# Mutations in a minibinder against a Roadblock/LAMTOR2 domain protein

A tryptophan on a β-strand marked the binding site on the target, a Roadblock/LAMTOR2 domain-containing protein from an Acidobacteriota bacterium. A 71-residue minibinder was modelled with its first strand paired to that strand and its first helix against a neighbouring target helix. All structures and binding effects described here were computed, and none was measured.

Target sequence: MLDGVEGAVGVGFVDREGETIQLEGQLEDYSHRVHLAYQGILVQNLRQIHQKDSFSWLISVHQRLTVVVKPLKNAYFLVLTLEHRKDLHKALMQLEDAAQELNQEL

Starting binder sequence: NNEDRLLAIAAATEYEEDGKKKPHIEFIMNPEISIDEVREILEALKEVMDMDEETFEKALEEAKKKIEALN

Predicted complex (target, then binder):
Amino acid sequence: MLDGVEGAVGVGFVDREGETIQLEGQLEDYSHRVHLAYQGILVQNLRQIHQKDSFSWLISVHQRLTVVVKPLKNAYFLVLTLEHRKDLHKALMQLEDAAQELNQEL
Amino acid sequence: NNEDRLLAIAAATEYEEDGKKKPHIEFIMNPEISIDEVREILEALKEVMDMDEETFEKALEEAKKKIEALN
Repeated sequence: MLDGVEGAVGVGFVDREGETIQLEGQLEDYSHRVHLAYQGILVQNLRQIHQKDSFSWLISVHQRLTVVVKPLKNAYFLVLTLEHRKDLHKALMQLEDAAQELNQEL
Repeated sequence: NNEDRLLAIAAATEYEEDGKKKPHIEFIMNPEISIDEVREILEALKEVMDMDEETFEKALEEAKKKIEALN
């Protein structure tokens, strides 16, 4: 359960195949085009991160939204989408807490 | 069509050196955001990583150089 991340418009828990296990937030209030565009960018970013081993965070800044990727154990990862970057540090701390909980179950 | 254009990517890695985790932060492309926005990202990362001040300032200076190279 990934509810309660302040400032997030969406948060997703994704397996290593790229399939969404759990998705929460107000993604229906935004077009699916924004979500799909971020999936493409995330794949490209993950390929770059994979080449550098031990990635802990990836933050992609766009004109409107900011996307945060947090890798988990066993090639799972969390994806968080923010509308306002002033909430970024709170979002990262909450995502870290979620990652610690999820990693205990992976 | 009107897409949400990518302006910057920050990648944070941790690697081990003699049993200690050391963070490294890199902006993968030349950022098209302000240095104030870069600072906000790095401060947020510092809150969740074991990042010392030297690592923070180095990442900030490197990003600043990339921003200036666009101009």

## Design 1: A12P/I28L

Binder Ala12 formed backbone hydrogen bonds with target Ser56 and Trp57 and packed against the tryptophan, while loop residue Ile28 grazed target Leu58. Where A12P/I28L was introduced, predicted affinity fell, and the starting binder was kept. Pro12 only brushed target Phe55, and Leu28 made no lasting contact. Proline lacks an amide hydrogen and probably disrupted strand pairing, although its effect was not isolated.

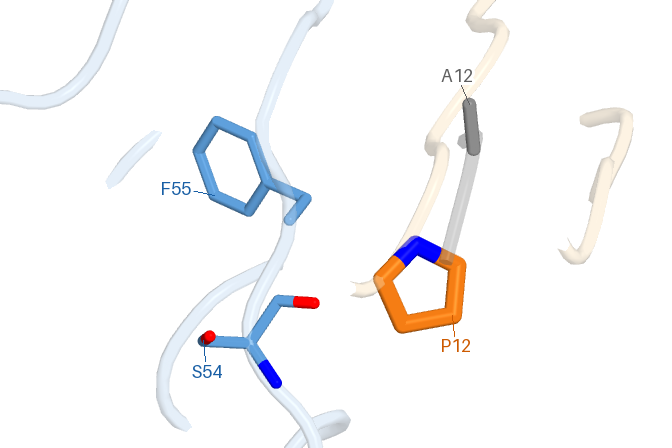
A12P near target Ser54 and Phe55, with the old binder overlaid on the new pose, the old side chain gray, the new one orange and target residues blue. Here and below, any dashes link polar atoms that lie close in one sampled model; only those that persist from model to model count as bonds in the text.

## Design 2: A10I

Ala10, in the binder's first strand, paired with target Ile59 through its backbone. Carrying A10I, the binder was predicted to attach more firmly, and it became the best design so far. The pairing persisted, and the new contacts arose elsewhere: binder Ile33 reached target Val61, while Glu40 and Ile41 engaged target Arg85. Binder Ala8 lost its packing on target Val61. The β-branched isoleucine may have stabilized the strand and adjusted the packing around it.

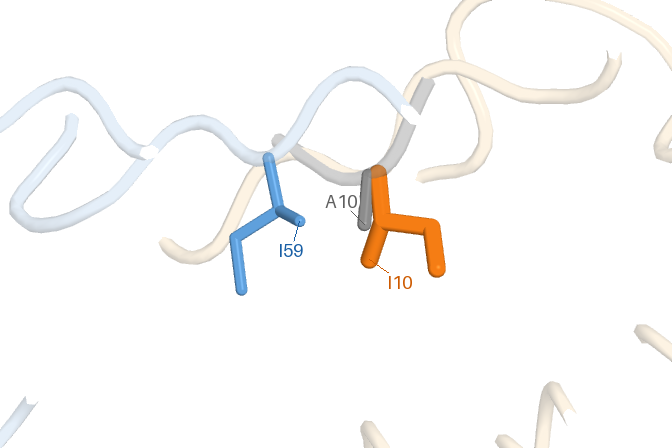
A10I beside target Ile59.

## Design 3: L45Q

From the binder's helix, Leu45 packed against target Trp57, Ile59 and Leu92. The L45Q variant was expected to bind less tightly than the best design so far and was dropped. Gln45 retained only the Ile59 contact. A polar amide was probably a poor match for this hydrophobic patch.

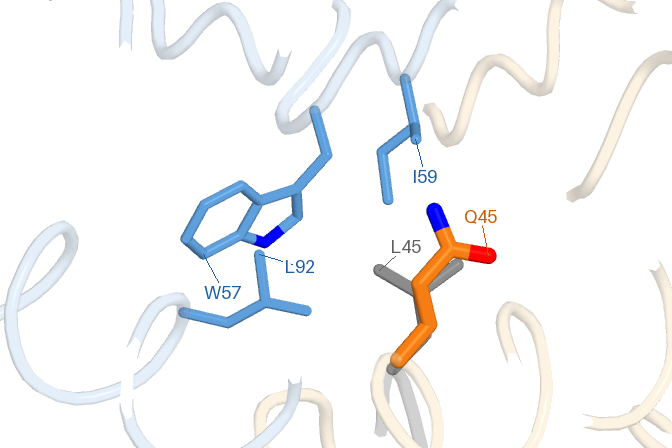
L45Q with target Trp57, Ile59 and Leu92.

## Design 4: R5K/E47Q

Binder loop residue Arg5 met target Gln63 through backbone hydrogen bonding and packing, and helical Glu47 packed and hydrogen-bonded with target His89. With R5K/E47Q, predicted affinity was essentially preserved, and the pair was not adopted. Lys5 kept only the backbone bond and Gln47 only the packing, suggesting that the lost interactions contributed little.

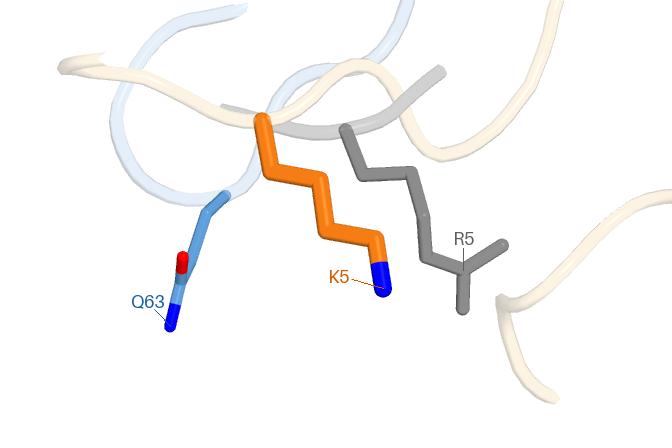
R5K beside target Gln63.

## Design 5: I28L

In the best design so far, binder Ile28 had no persistent target contact. Carrying I28L alone, the binder was predicted to attach about as firmly, and the mutation was set aside. Leu28 was likewise disengaged. This pointed to proline as the cause of the decline in design 1, although that design lacked A10I.

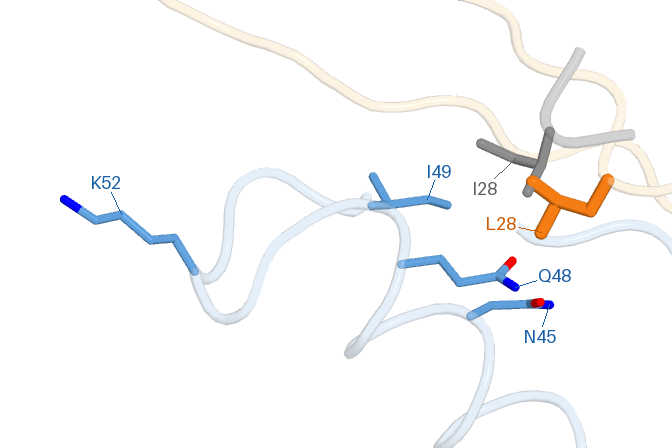
I28L with target Asn45, Gln48, Ile49 and Lys52.

## Design 6: E47A

This mutation shortened binder Glu47, the hydrogen-bonding partner of target His89. The E47A variant was expected to bind about as well as the best design so far, which was retained. Ala47 hardly reached the histidine, so the glutamate's contacts appeared dispensable.

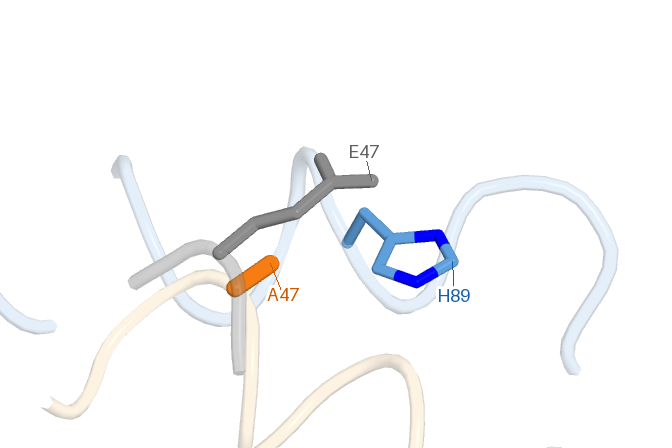
E47A beside target His89.

## Design 7: A8V/E47T

Binder Ala8 paired with the backbone of target Val61, and Glu47 contacted target His89. Where A8V/E47T was made, computed affinity held steady, and neither mutation was kept. Val8 added packing on Val61, and Thr47 rested on His89. However, binder Ile33 left Val61 and the salt bridge from binder Glu40 to target Arg85 disappeared, so gains and losses may have cancelled.

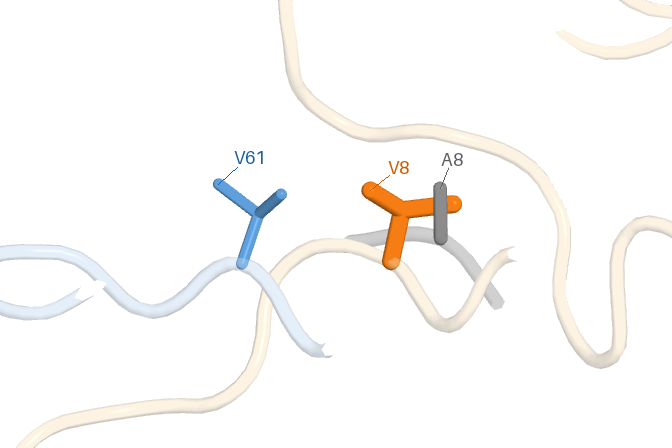
A8V beside target Val61.

## Design 8: E14K/A44E

Binder strand residue Glu14 hydrogen-bonded to target Ser56, and helical Ala44 packed on target Leu88 and His89. Carrying E14K/A44E, the binder was predicted to hold the target with similar firmness, and the pair was not pursued. Lys14 made a backbone hydrogen bond to target Ser54, while Glu44 kept the packing and added a hydrogen bond to His89. Binder Ile41 and Leu45 lost contact with target Leu88 and Leu92, respectively, perhaps offsetting any benefit.

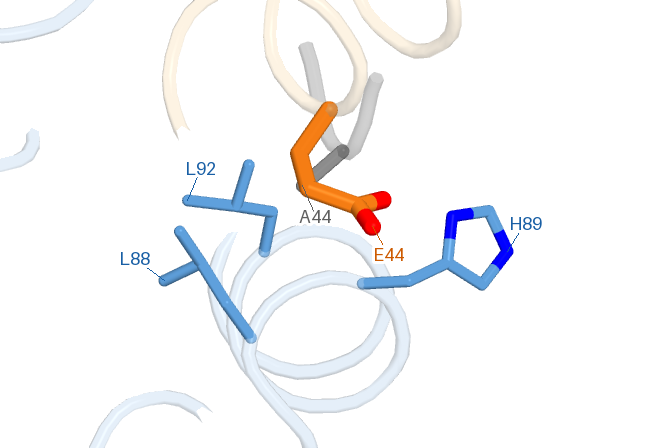
A44E with target Leu88, His89 and Leu92.

## Design 9: E26D/E47I

Glu26, on the binder's second strand, lightly touched target Lys52, while Glu47 lay against target His89. The E26D/E47I variant was expected to match the best design so far and did not replace it. Asp26 hydrogen-bonded to target His50, and Ile47 packed on His89. The binder's helix lost some packing on the target's helix, which may have balanced the new bond.

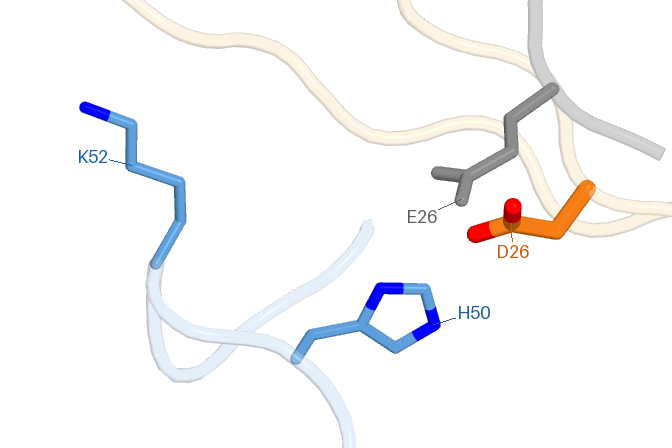
E26D with target His50 and Lys52.

## Design 10: E47Y

An aromatic ring replaced the carboxylate of binder Glu47 next to target His89. With E47Y, predicted affinity was about unchanged, and glutamate was kept. Tyr47 packed on both His89 and target Met93. Position 47 had thus accepted small, polar, branched and aromatic residues, as might be expected at the rim of an interface.

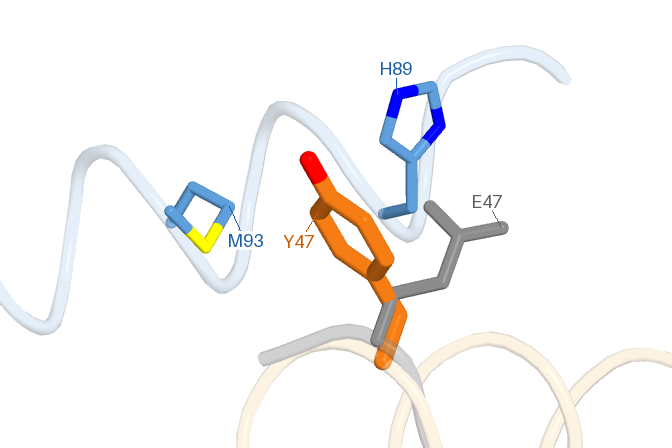
E47Y with target His89 and Met93.

## Design 11: I33Y

Binder loop residue Ile33 packed against target Val61. Carrying I33Y, the binder was predicted to attach less firmly, and the mutation was discarded. Tyr33 still touched Val61, but binder Ile9 lost its packing on target Leu58. The larger ring may have fitted poorly and disturbed the paired strand.

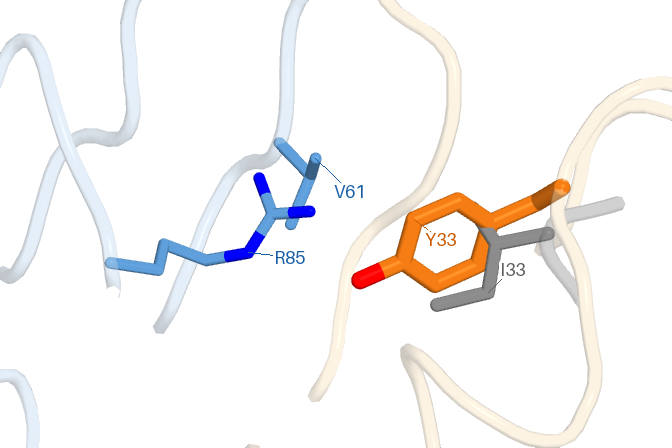
I33Y with target Val61 and Arg85.

## Design 12: A12G/E37D

Binder Ala12 paired with target Ser56 and Trp57 and packed on the latter, while helical Glu37 formed a salt bridge with target Arg85. The A12G/E37D variant was expected to bind comparably to the best design so far and was not carried forward. Gly12 lost the packing but, unlike proline, preserved the backbone bonds, and Asp37 maintained the salt bridge. The backbone at position 12 therefore seemed more important than its methyl group.

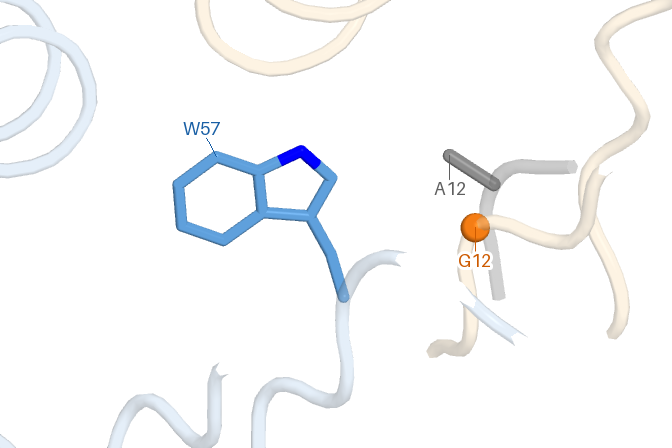
A12G beside target Trp57.

## Design 13: L6P/T13R

Binder Leu6, in the loop before the first strand, packed on target His62, and strand residue Thr13 packed on target Phe55. Where L6P/T13R was introduced, predicted affinity rose, making this the best design so far. Pro6 stayed against His62, and Arg13 spanned target Ser54 and Phe55. Binder Ala8 regained packing on target Val61, while Asp4 lost contacts with target His62, Gln63 and Arg64. Proline may have stiffened the loop and arginine may have covered more surface, but their contributions were not separated.

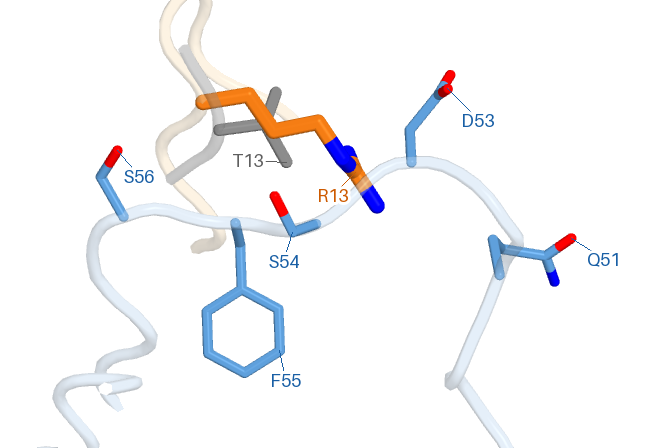
T13R with target Gln51, Asp53, Ser54, Phe55 and Ser56.

## Design 14: L45H

Binder Leu45 now packed on target Trp57 and Ile59. Carrying L45H, the binder was predicted to attach far less firmly, and leucine was retained. His45 touched both residues and also target Leu92, so lost contacts did not explain the decline. As with glutamine, placing a polar group against this hydrophobic surface was probably costly.

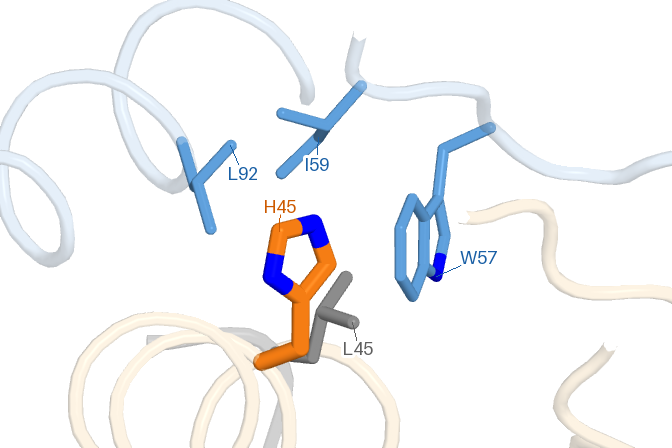
L45H with target Trp57, Ile59 and Leu92.

## Design 15: L7Y/I33Y

Binder Leu7 paired with the backbone of target Val61 and packed on target His62, while Ile33 packed on Val61. The L7Y/I33Y variant was expected to bind much less tightly than the best design so far and was rejected. Tyr7 kept the pairing but shifted its packing to target Gln63, and Tyr33 had no stable contact. The rings may have been too bulky for this end of the site. I33Y had already been unfavourable alone, and the share due to L7Y remained uncertain.

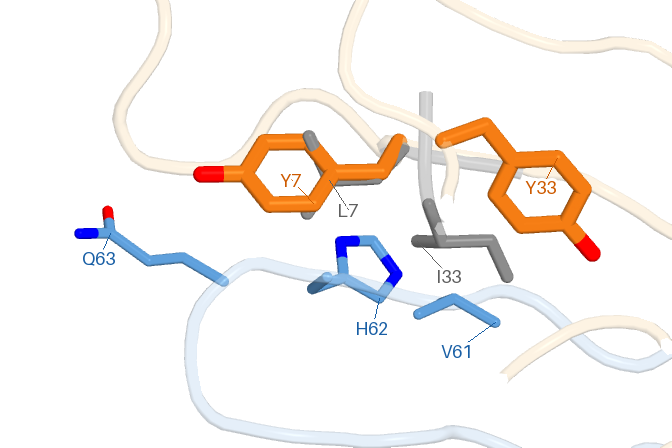
L7Y/I33Y with target Val61, His62 and Gln63.

## Design 16: A11S

Binder strand residue Ala11 made only glancing contact with target Trp57 and Leu58. With A11S, computed affinity declined, and the mutation was dropped. Ser11 remained marginally in contact, while binder Arg13 lost its packing on target Phe55 and Glu14 its hydrogen bond to target Ser56. A hydroxyl in these largely nonpolar surroundings may have unsettled the end of the strand.

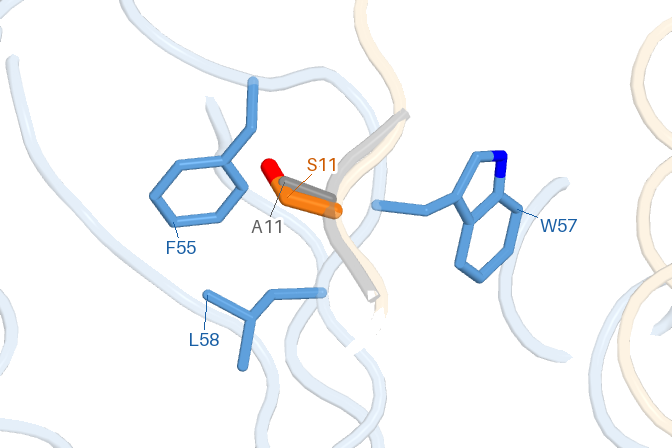
A11S with target Phe55, Trp57 and Leu58.

## Design 17: E3H/I10S

Binder Glu3, in the N-terminal loop, grazed target Gln63, and Ile10 paired with target Ile59. Carrying E3H/I10S, the binder was predicted to attach less firmly, and the pair was not kept. His3 remained peripheral and Ser10 preserved the pairing, but binder Ile41 lost its packing on Ile59. In line with design 2, a large hydrophobic residue at position 10 may have supported nearby packing, though an effect of E3H was not excluded.

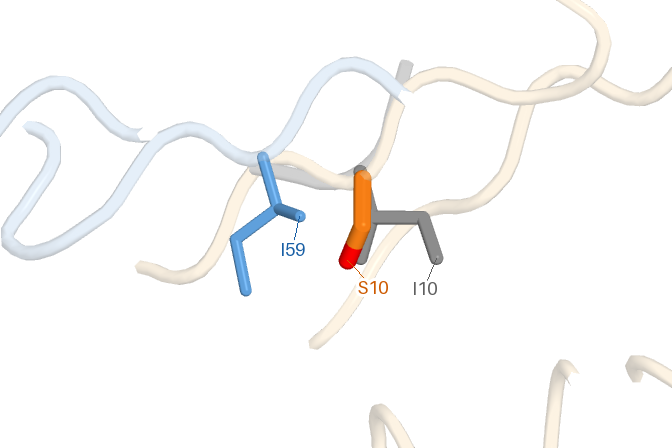
I10S beside target Ile59.

## Final design

Design 13 was the best overall. It carried L6P/A10I/T13R, had a confidently modelled interface and was predicted to bind more tightly than the starting binder.

Final binder sequence: NNEDRPLAIIAAREYEEDGKKKPHIEFIMNPEISIDEVREILEALKEVMDMDEETFEKALEEAKKKIEALN

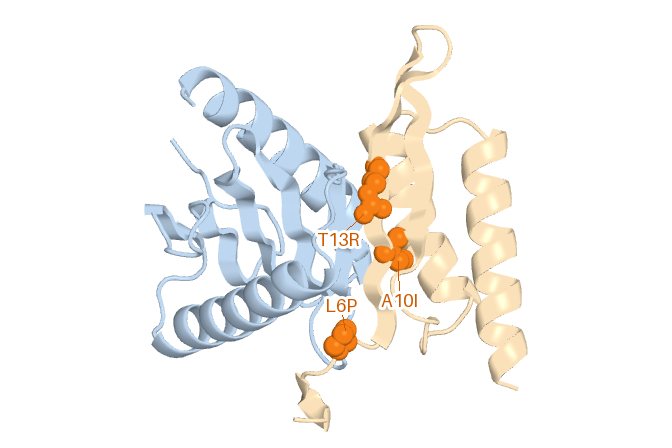
The final complex, with the target pale blue, the binder pale orange and side chains that differ from the start as orange spheres.

## What the predictions favoured at this site

The predictions favoured a binder strand whose positions 7, 8, 10 and 12 paired with the target backbone between Ser56 and Val61. Isoleucine was preferred at position 10 and alanine over serine at 11, while position 12 accepted alanine or glycine. Pro6 and Arg13 were favoured as a pair.

On the binder's helix, nonpolar Ile41, Leu45, Val48 and Met49 covered the patch formed by target Trp57, Ile59, Leu88, Leu92 and Met93, although only Leu45 was varied. An acidic residue at binder position 37 complemented target Arg85, and position 47 accepted every residue tried. The predictions argued against polar residues at binder position 45 and tyrosine in place of Ile33 and, from paired mutations only, against proline at 12, serine at 10 and possibly tyrosine at 7.